The target is a RidA family protein from Cytophagales.

Target sequence: MFKSLYYLTFTFTVFLVSCNSQSNPTTNEGAKTEAATEMDEATSKQIIKTDKAPNPVGPYNQAIMAGNTLYLAGQIAIKPESGEMITSSIEEEATQVMNNLKAILNEGGMDMNNVVHTTIYMTDLNDFGKVNEIYGSYFDNMAPSRVTVGVASLPKGAHLEISMIAVE

Starting binder sequence: SNAGLTPEEQREKRRKYLQKKLPMLSDLLTRLAKDIKALQKEVGENDTPEVRQDLARVQSLYARTARMYDRALAKLQAL

Predicted structure:
Amino acid sequence: MFKSLYYLTFTFTVFLVSCNSQSNPTTNEGAKTEAATEMDEATSKQIIKTDKAPNPVGPYNQAIMAGNTLYLAGQIAIKPESGEMITSSIEEEATQVMNNLKAILNEGGMDMNNVVHTTIYMTDLNDFGKVNEIYGSYFDNMAPSRVTVGVASLPKGAHLEISMIAVE
Amino acid sequence: SNAGLTPEEQREKRRKYLQKKLPMLSDLLTRLAKDIKALQKEVGENDTPEVRQDLARVQSLYARTARMYDRALAKLQAL
Repeated sequence: MFKSLYYLTFTFTVFLVSCNSQSNPTTNEGAKTEAATEMDEATSKQIIKTDKAPNPVGPYNQAIMAGNTLYLAGQIAIKPESGEMITSSIEEEATQVMNNLKAILNEGGMDMNNVVHTTIYMTDLNDFGKVNEIYGSYFDNMAPSRVTVGVASLPKGAHLEISMIAVE
Repeated sequence: SNAGLTPEEQREKRRKYLQKKLPMLSDLLTRLAKDIKALQKEVGENDTPEVRQDLARVQSLYARTARMYDRALAKLQAL
């Protein structure tokens, strides 16, 4: 059942590419024809959507996968299960923001190790040290490039918003 | 950071990462397969453009995730 479903849900083109890989390349002119029907994944755009991160409240998606690059929308500290903002502390706010981003990364088959760039927006840069400590705890190898800026305000009274770009 | 790690220590760190990554991708594939089955049933019961778009989205994500799994497995086998 799942193999039949998997077979049916893969495009005919993807399956033909797999068949070409299994063919003897030195003797098969049909393999060249089948390879010519291969889809170019590098030009596709895919919506990434998960219930484990807050639902969008406007005209945007949680993330878009374009080729091998995932563009994540900015996240604030909304709990995905309740829709409520975390206001208790900047540390808890930062943790929820990072967990929302992690959930979206995971839905795209990625994790923090794939992140190459982050943008951090803060309403009070005096919190930089606290935010930096929580943020840093999510990276165990190479930290991404980063921009951090102070802003006058953020949606829903948030003190922190983070966006990311990740690459497979 | 890999600073101060020997080549063998770096290779082992990459191996452990991939060994954790593969089950995560497999779990995602399993969930996406269930979502596809549920959406295919929904198309049969309530055929709307919105349901068809969701089905196509999840099918495309499944295909991409399967390729990610294959690439991650190949990298692990090359270590």

All structures and effects described here come from computational prediction and may not reflect real binding.

## Variant 1

In terms of binding, is R57->Q an improvement or a regression over the starting binder, our first reference?

Prediction: A regression. On binder helix 2, R57 packs against target I47 and K49, despite sharing the lysine's positive charge. Glutamine only grazes target Q46 and I47, and the binder shifts. Arginine's reach seems to outweigh the repulsion.

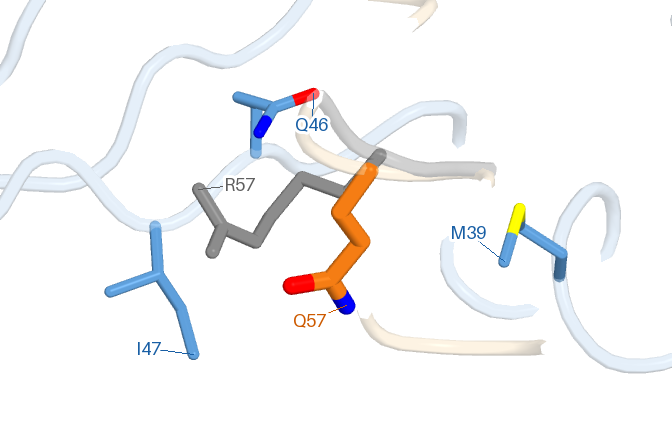
R57->Q near target M39, Q46 and I47, with the old side chain gray, the new one orange and target residues blue. Throughout, dashed lines are the polar contacts of just the one model drawn; the text goes by what most predictions agree on, which may be fewer bonds.

## Variant 2

Does A66->K, on helix 2, weaken the binder's hold on the target?

Prediction: No, binding is about unchanged. Neither residue makes a lasting target contact, which probably explains the tolerance. The reference stays.

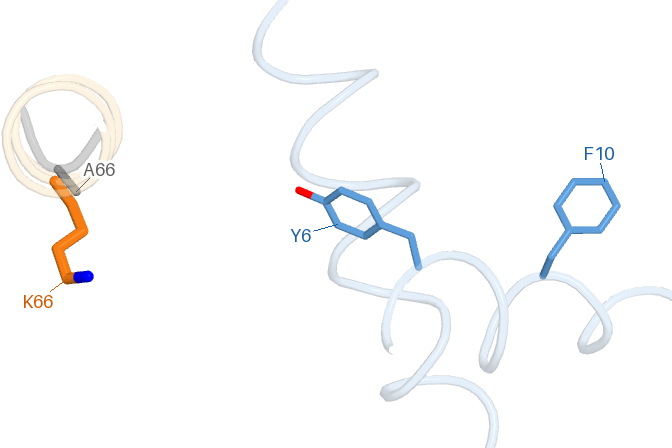
A66->K near target Y6 and F10.

## Variant 3

Is the effect of R57->F on affinity positive, negative, or null?

Prediction: Strongly negative. The variant has no reliable bound arrangement, so its contacts cannot be read. A rigid ring may be a poor substitute for the flexible arginine that lies along target I47 and K49.

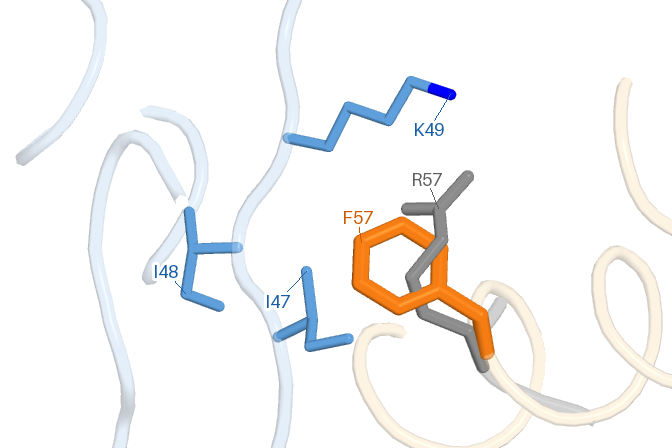
R57->F laid onto the reference pose, near target I47, I48 and K49.

## Variant 4

For binding, is D54->E an improvement or a regression over the reference?

Prediction: An improvement. On helix 2, D54 only brushes target K49. Glutamate carries the same negative charge one carbon farther, apparently enough to form a salt bridge with it. The binder shifts, and its R57 gains a hydrogen bond to the target I47 backbone. This variant becomes the reference.

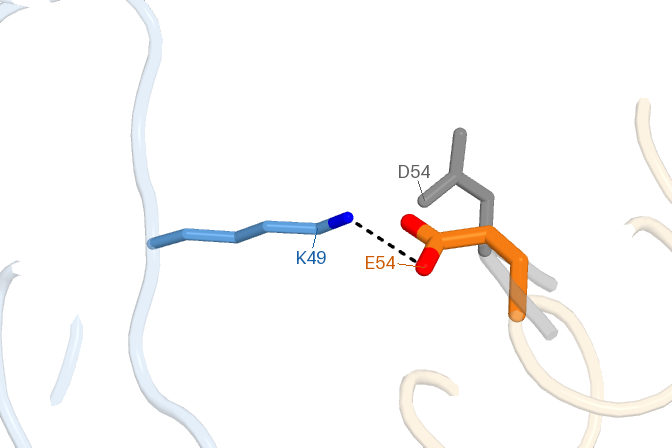
D54->E beside target K49.

## Variant 5

Do L32->R, S60->G and R64->H together make a weaker binder?

Prediction: No, a stronger one. On helix 1, L32 hardly reaches target E107, whereas arginine forms a salt bridge with it and a hydrogen bond to its backbone.

On helix 2, the other swaps give up hydrogen bonds to target Q46. H64 also loses the packing on target E41, but still rests on target M65 and bonds to the G67 backbone. The new charge pair is a plausible source of the gain, though no swap is tested alone. All three enter the reference.

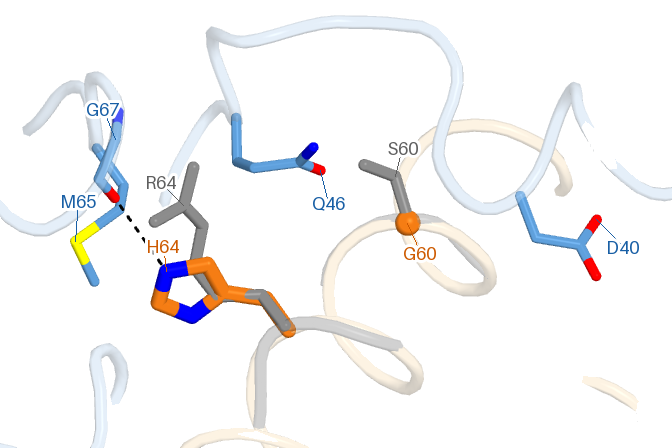
R64->H and S60->G near target D40, Q46, M65 and G67.

## Variant 6

Is the effect of Y69->S on affinity positive, negative, or null?

Prediction: Roughly null. This helix 2 tyrosine only skims target Y6 and Y7, and serine makes no steady contact. The binder shifts, but the ring seems dispensable. The reference stays.

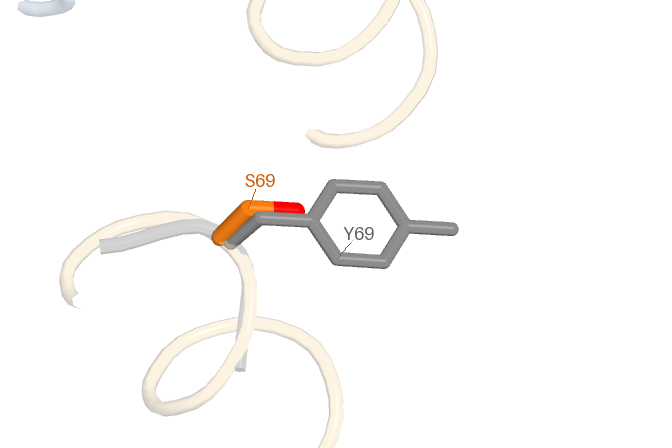
Y69->S, with no target residue close enough to draw.

## Variant 7

Is the variant with L25->A and R31->E an improvement or a regression in binding?

Prediction: A large regression. Both helix 1 positions lose their partners: L25 its packing on target G109, and R31 its salt bridge with target E107, which a glutamate would tend to repel. As the binder moves, its Y17 and K21 also lose their bonds to target D111. Either swap could be responsible.

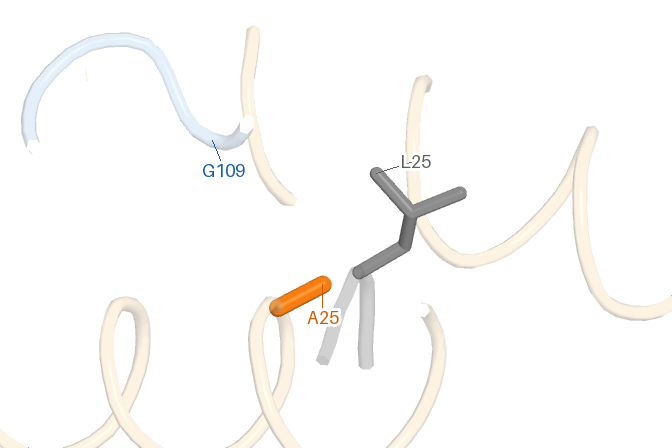
L25->A beside target G109.

## Variant 8

Do K21->M, H64->Q and M68->R make this a weaker binder?

Prediction: Yes, much weaker. On helix 1, K21 forms a salt bridge with target D111 and a hydrogen bond to the G109 backbone. Methionine can do neither, and binder Y17 leaves D111 too.

On helix 2, Q64 keeps the bond to target G67 but packs on E41 instead of M65. R68 trades packing on target G109 for hydrogen bonds to the G108 and G109 backbone and a salt bridge with E168. These gains, and a bridge from binder K20 to D111, do not rescue the variant. Losing K21 is a plausible cause, but it is not isolated.

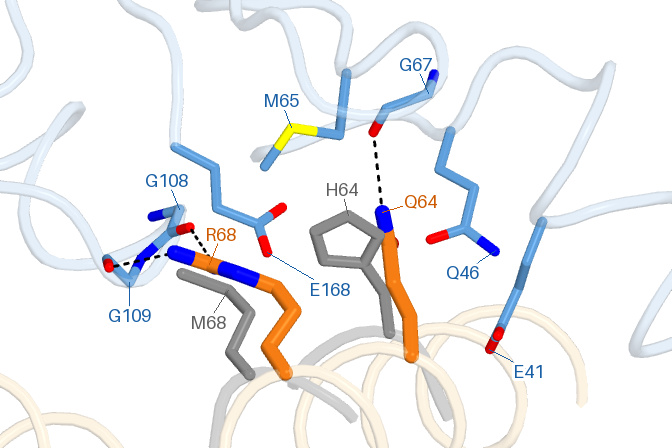
M68->R and H64->Q among target E41, Q46, M65, G67, G108, G109 and E168.

## Variant 9

Is the joint effect of R31->Y and R57->E on affinity positive, negative, or null?

Prediction: Negative. Tyrosine cannot replace the R31 salt bridge to target E107. Glutamate at 57 might seem a natural partner for target K49, yet no bridge forms. Arginine's packing and its bond to the target I47 backbone disappear, as does the bridge from binder E54 to K49. The blame cannot be divided between the swaps.

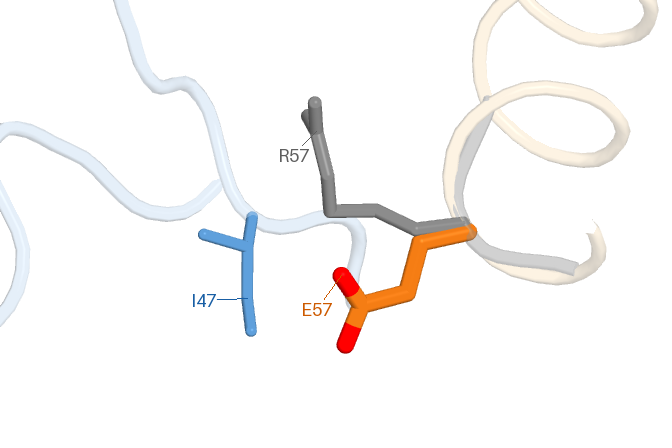
R57->E beside target I47.

## Variant 10

In terms of binding, is L25->F an improvement or a regression?

Prediction: Neither; it performs on par. Both side chains pack on target G109, so either large hydrophobic group appears adequate. The binder shifts, gaining hydrogen bonds to target Q46 and E168 while its M24 loses packing on target G109 and M110. The reference keeps leucine.

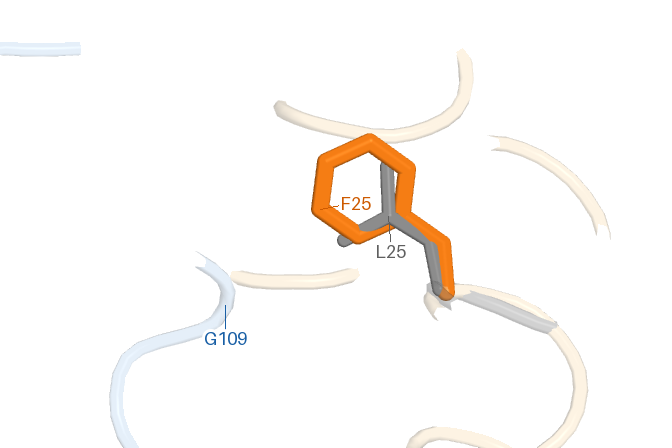
L25->F beside target G109.

## Variant 11

Do K21->L and R71->I weaken binding?

Prediction: Yes, greatly. Leucine loses the lysine's bonds to target D111 and G109, and isoleucine, on helix 2, loses the salt bridge to target E168. Binder Y17 again leaves D111. Both variants with an uncharged residue at 21 fare poorly, suggesting that the lysine anchors this patch, although both carry other swaps.

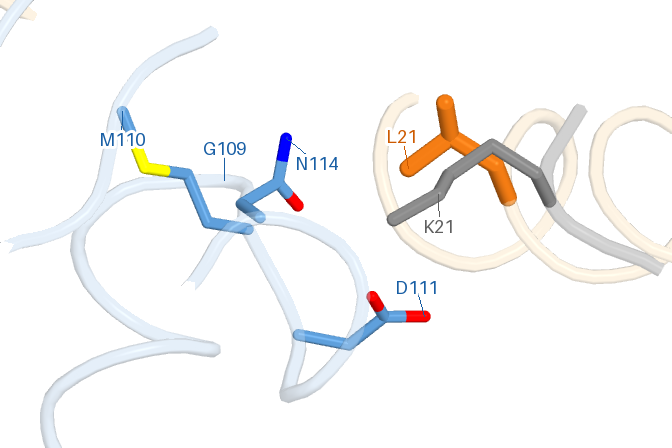
K21->L near target G109, M110, D111 and N114.

## Variant 12

Is the combined effect of M24->V, A63->H and Q77->V on affinity positive, negative, or null?

Prediction: About null. On helix 1, M24 packs on target N106, G109 and M110, and the shorter valine loses these contacts. On helix 2, H63 gains packing on target V14, while position 77 stays out of contact. The changes may cancel, or each may matter little. None is kept.

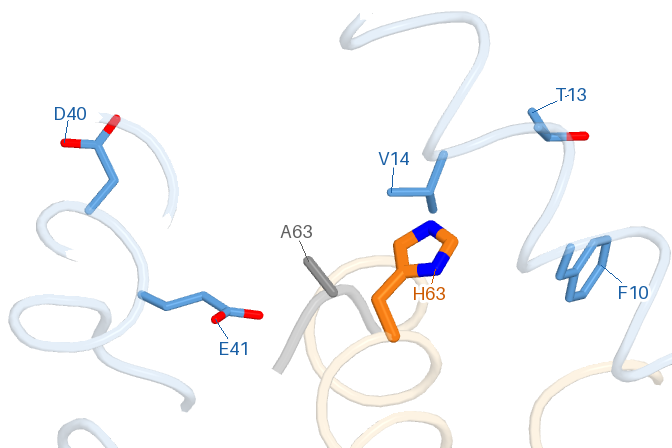
A63->H near target F10, T13, V14, D40 and E41.

## Variant 13

For binding, is L61->Y an improvement or a regression over the reference?

Prediction: A large regression. On helix 2, L61 packs on target Q46 and I48. Tyrosine keeps I48 but loses Q46, and hydrogen-bonds to the target E107 backbone, while binder R32 loses its own bond there. The binder shifts, bringing its R31 near the like-charged target K52. The ring is probably too bulky for this site.

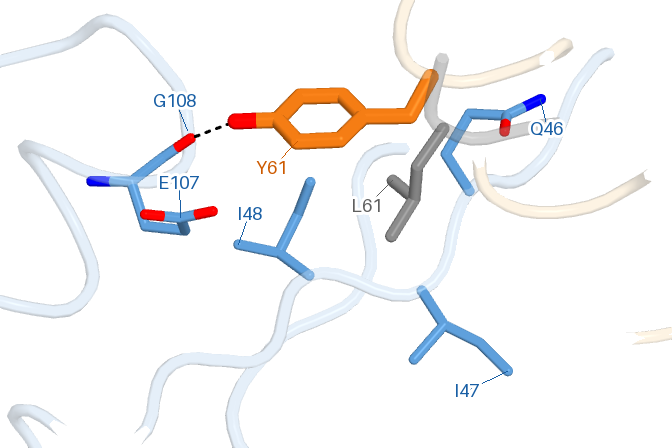
L61->Y among target Q46, I47, I48, E107 and G108.

## Variant 14

Do M24->H and A63->V make this a weaker binder?

Prediction: No, a stronger one. Histidine gives up methionine's packing on target M110, but keeps N106 and G109 and adds a hydrogen bond to the N106 backbone. Position 63 makes no steady contact before or after. The new bond is the likelier explanation, though valine's part is not tested separately. Both swaps enter the reference.

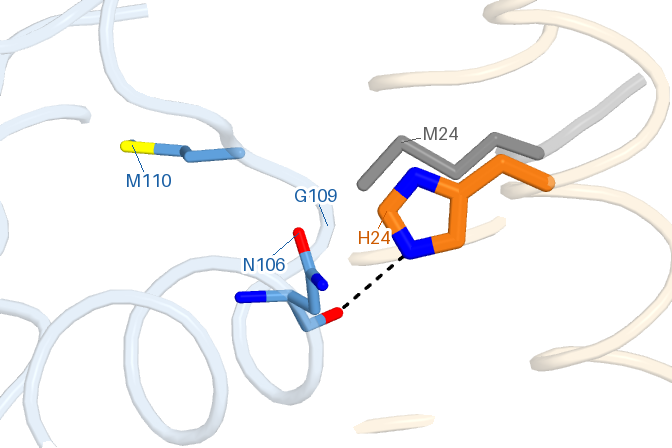
M24->H beside target N106, G109 and M110.

## Variant 15

Is the effect of A3->E with Q77->N on affinity positive, negative, or null?

Prediction: Essentially null. Position 3 lies in the binder's opening loop and 77 near the end of helix 2. Neither holds the target before or after, and the reference stays.

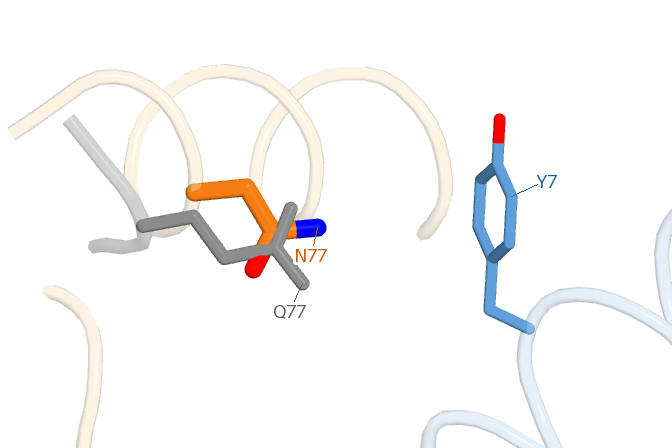
Q77->N near target Y7.

## What this target favors

The best design is variant 14, carrying M24->H, L32->R, D54->E, S60->G, A63->V and R64->H. It is predicted to bind far better than the starting binder, with a confidently modelled interface.

Final binder sequence: SNAGLTPEEQREKRRKYLQKKLPHLSDLLTRRAKDIKALQKEVGENDTPEVRQELARVQGLYVHTARMYDRALAKLQAL

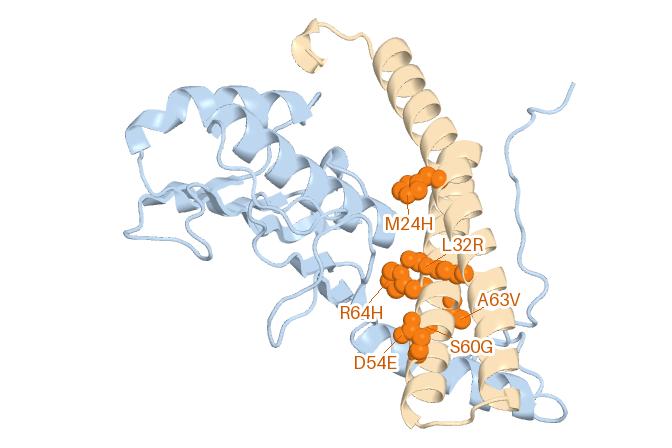
The final complex, with the target pale blue, the binder pale orange and changed side chains as orange spheres.

On binder helix 1, the predictions favor positive side chains facing the target's acids: K21 at D111, supported by binder Y17, and R31 and R32 at E107. Leucine or phenylalanine at 25 can cover target G109, while histidine at 24 both packs and bonds to the target N106 backbone.

On helix 2, they favor a glutamate at 54 to reach target K49, the long R57 along target I47, and the compact L61 against target Q46 and I48. The best design also retains H64 at target M65 and G67, M68 at target G109 and E168, and R71 paired with E168, though their separate contributions are uncertain.

Binder positions 3, 66, 69 and 77 appear tolerant of the swaps tried. The predictions argue against replacing R57 or putting a bulky ring at 61 and, on evidence from combined swaps, against removing the positive charges at 21, 31 and 71.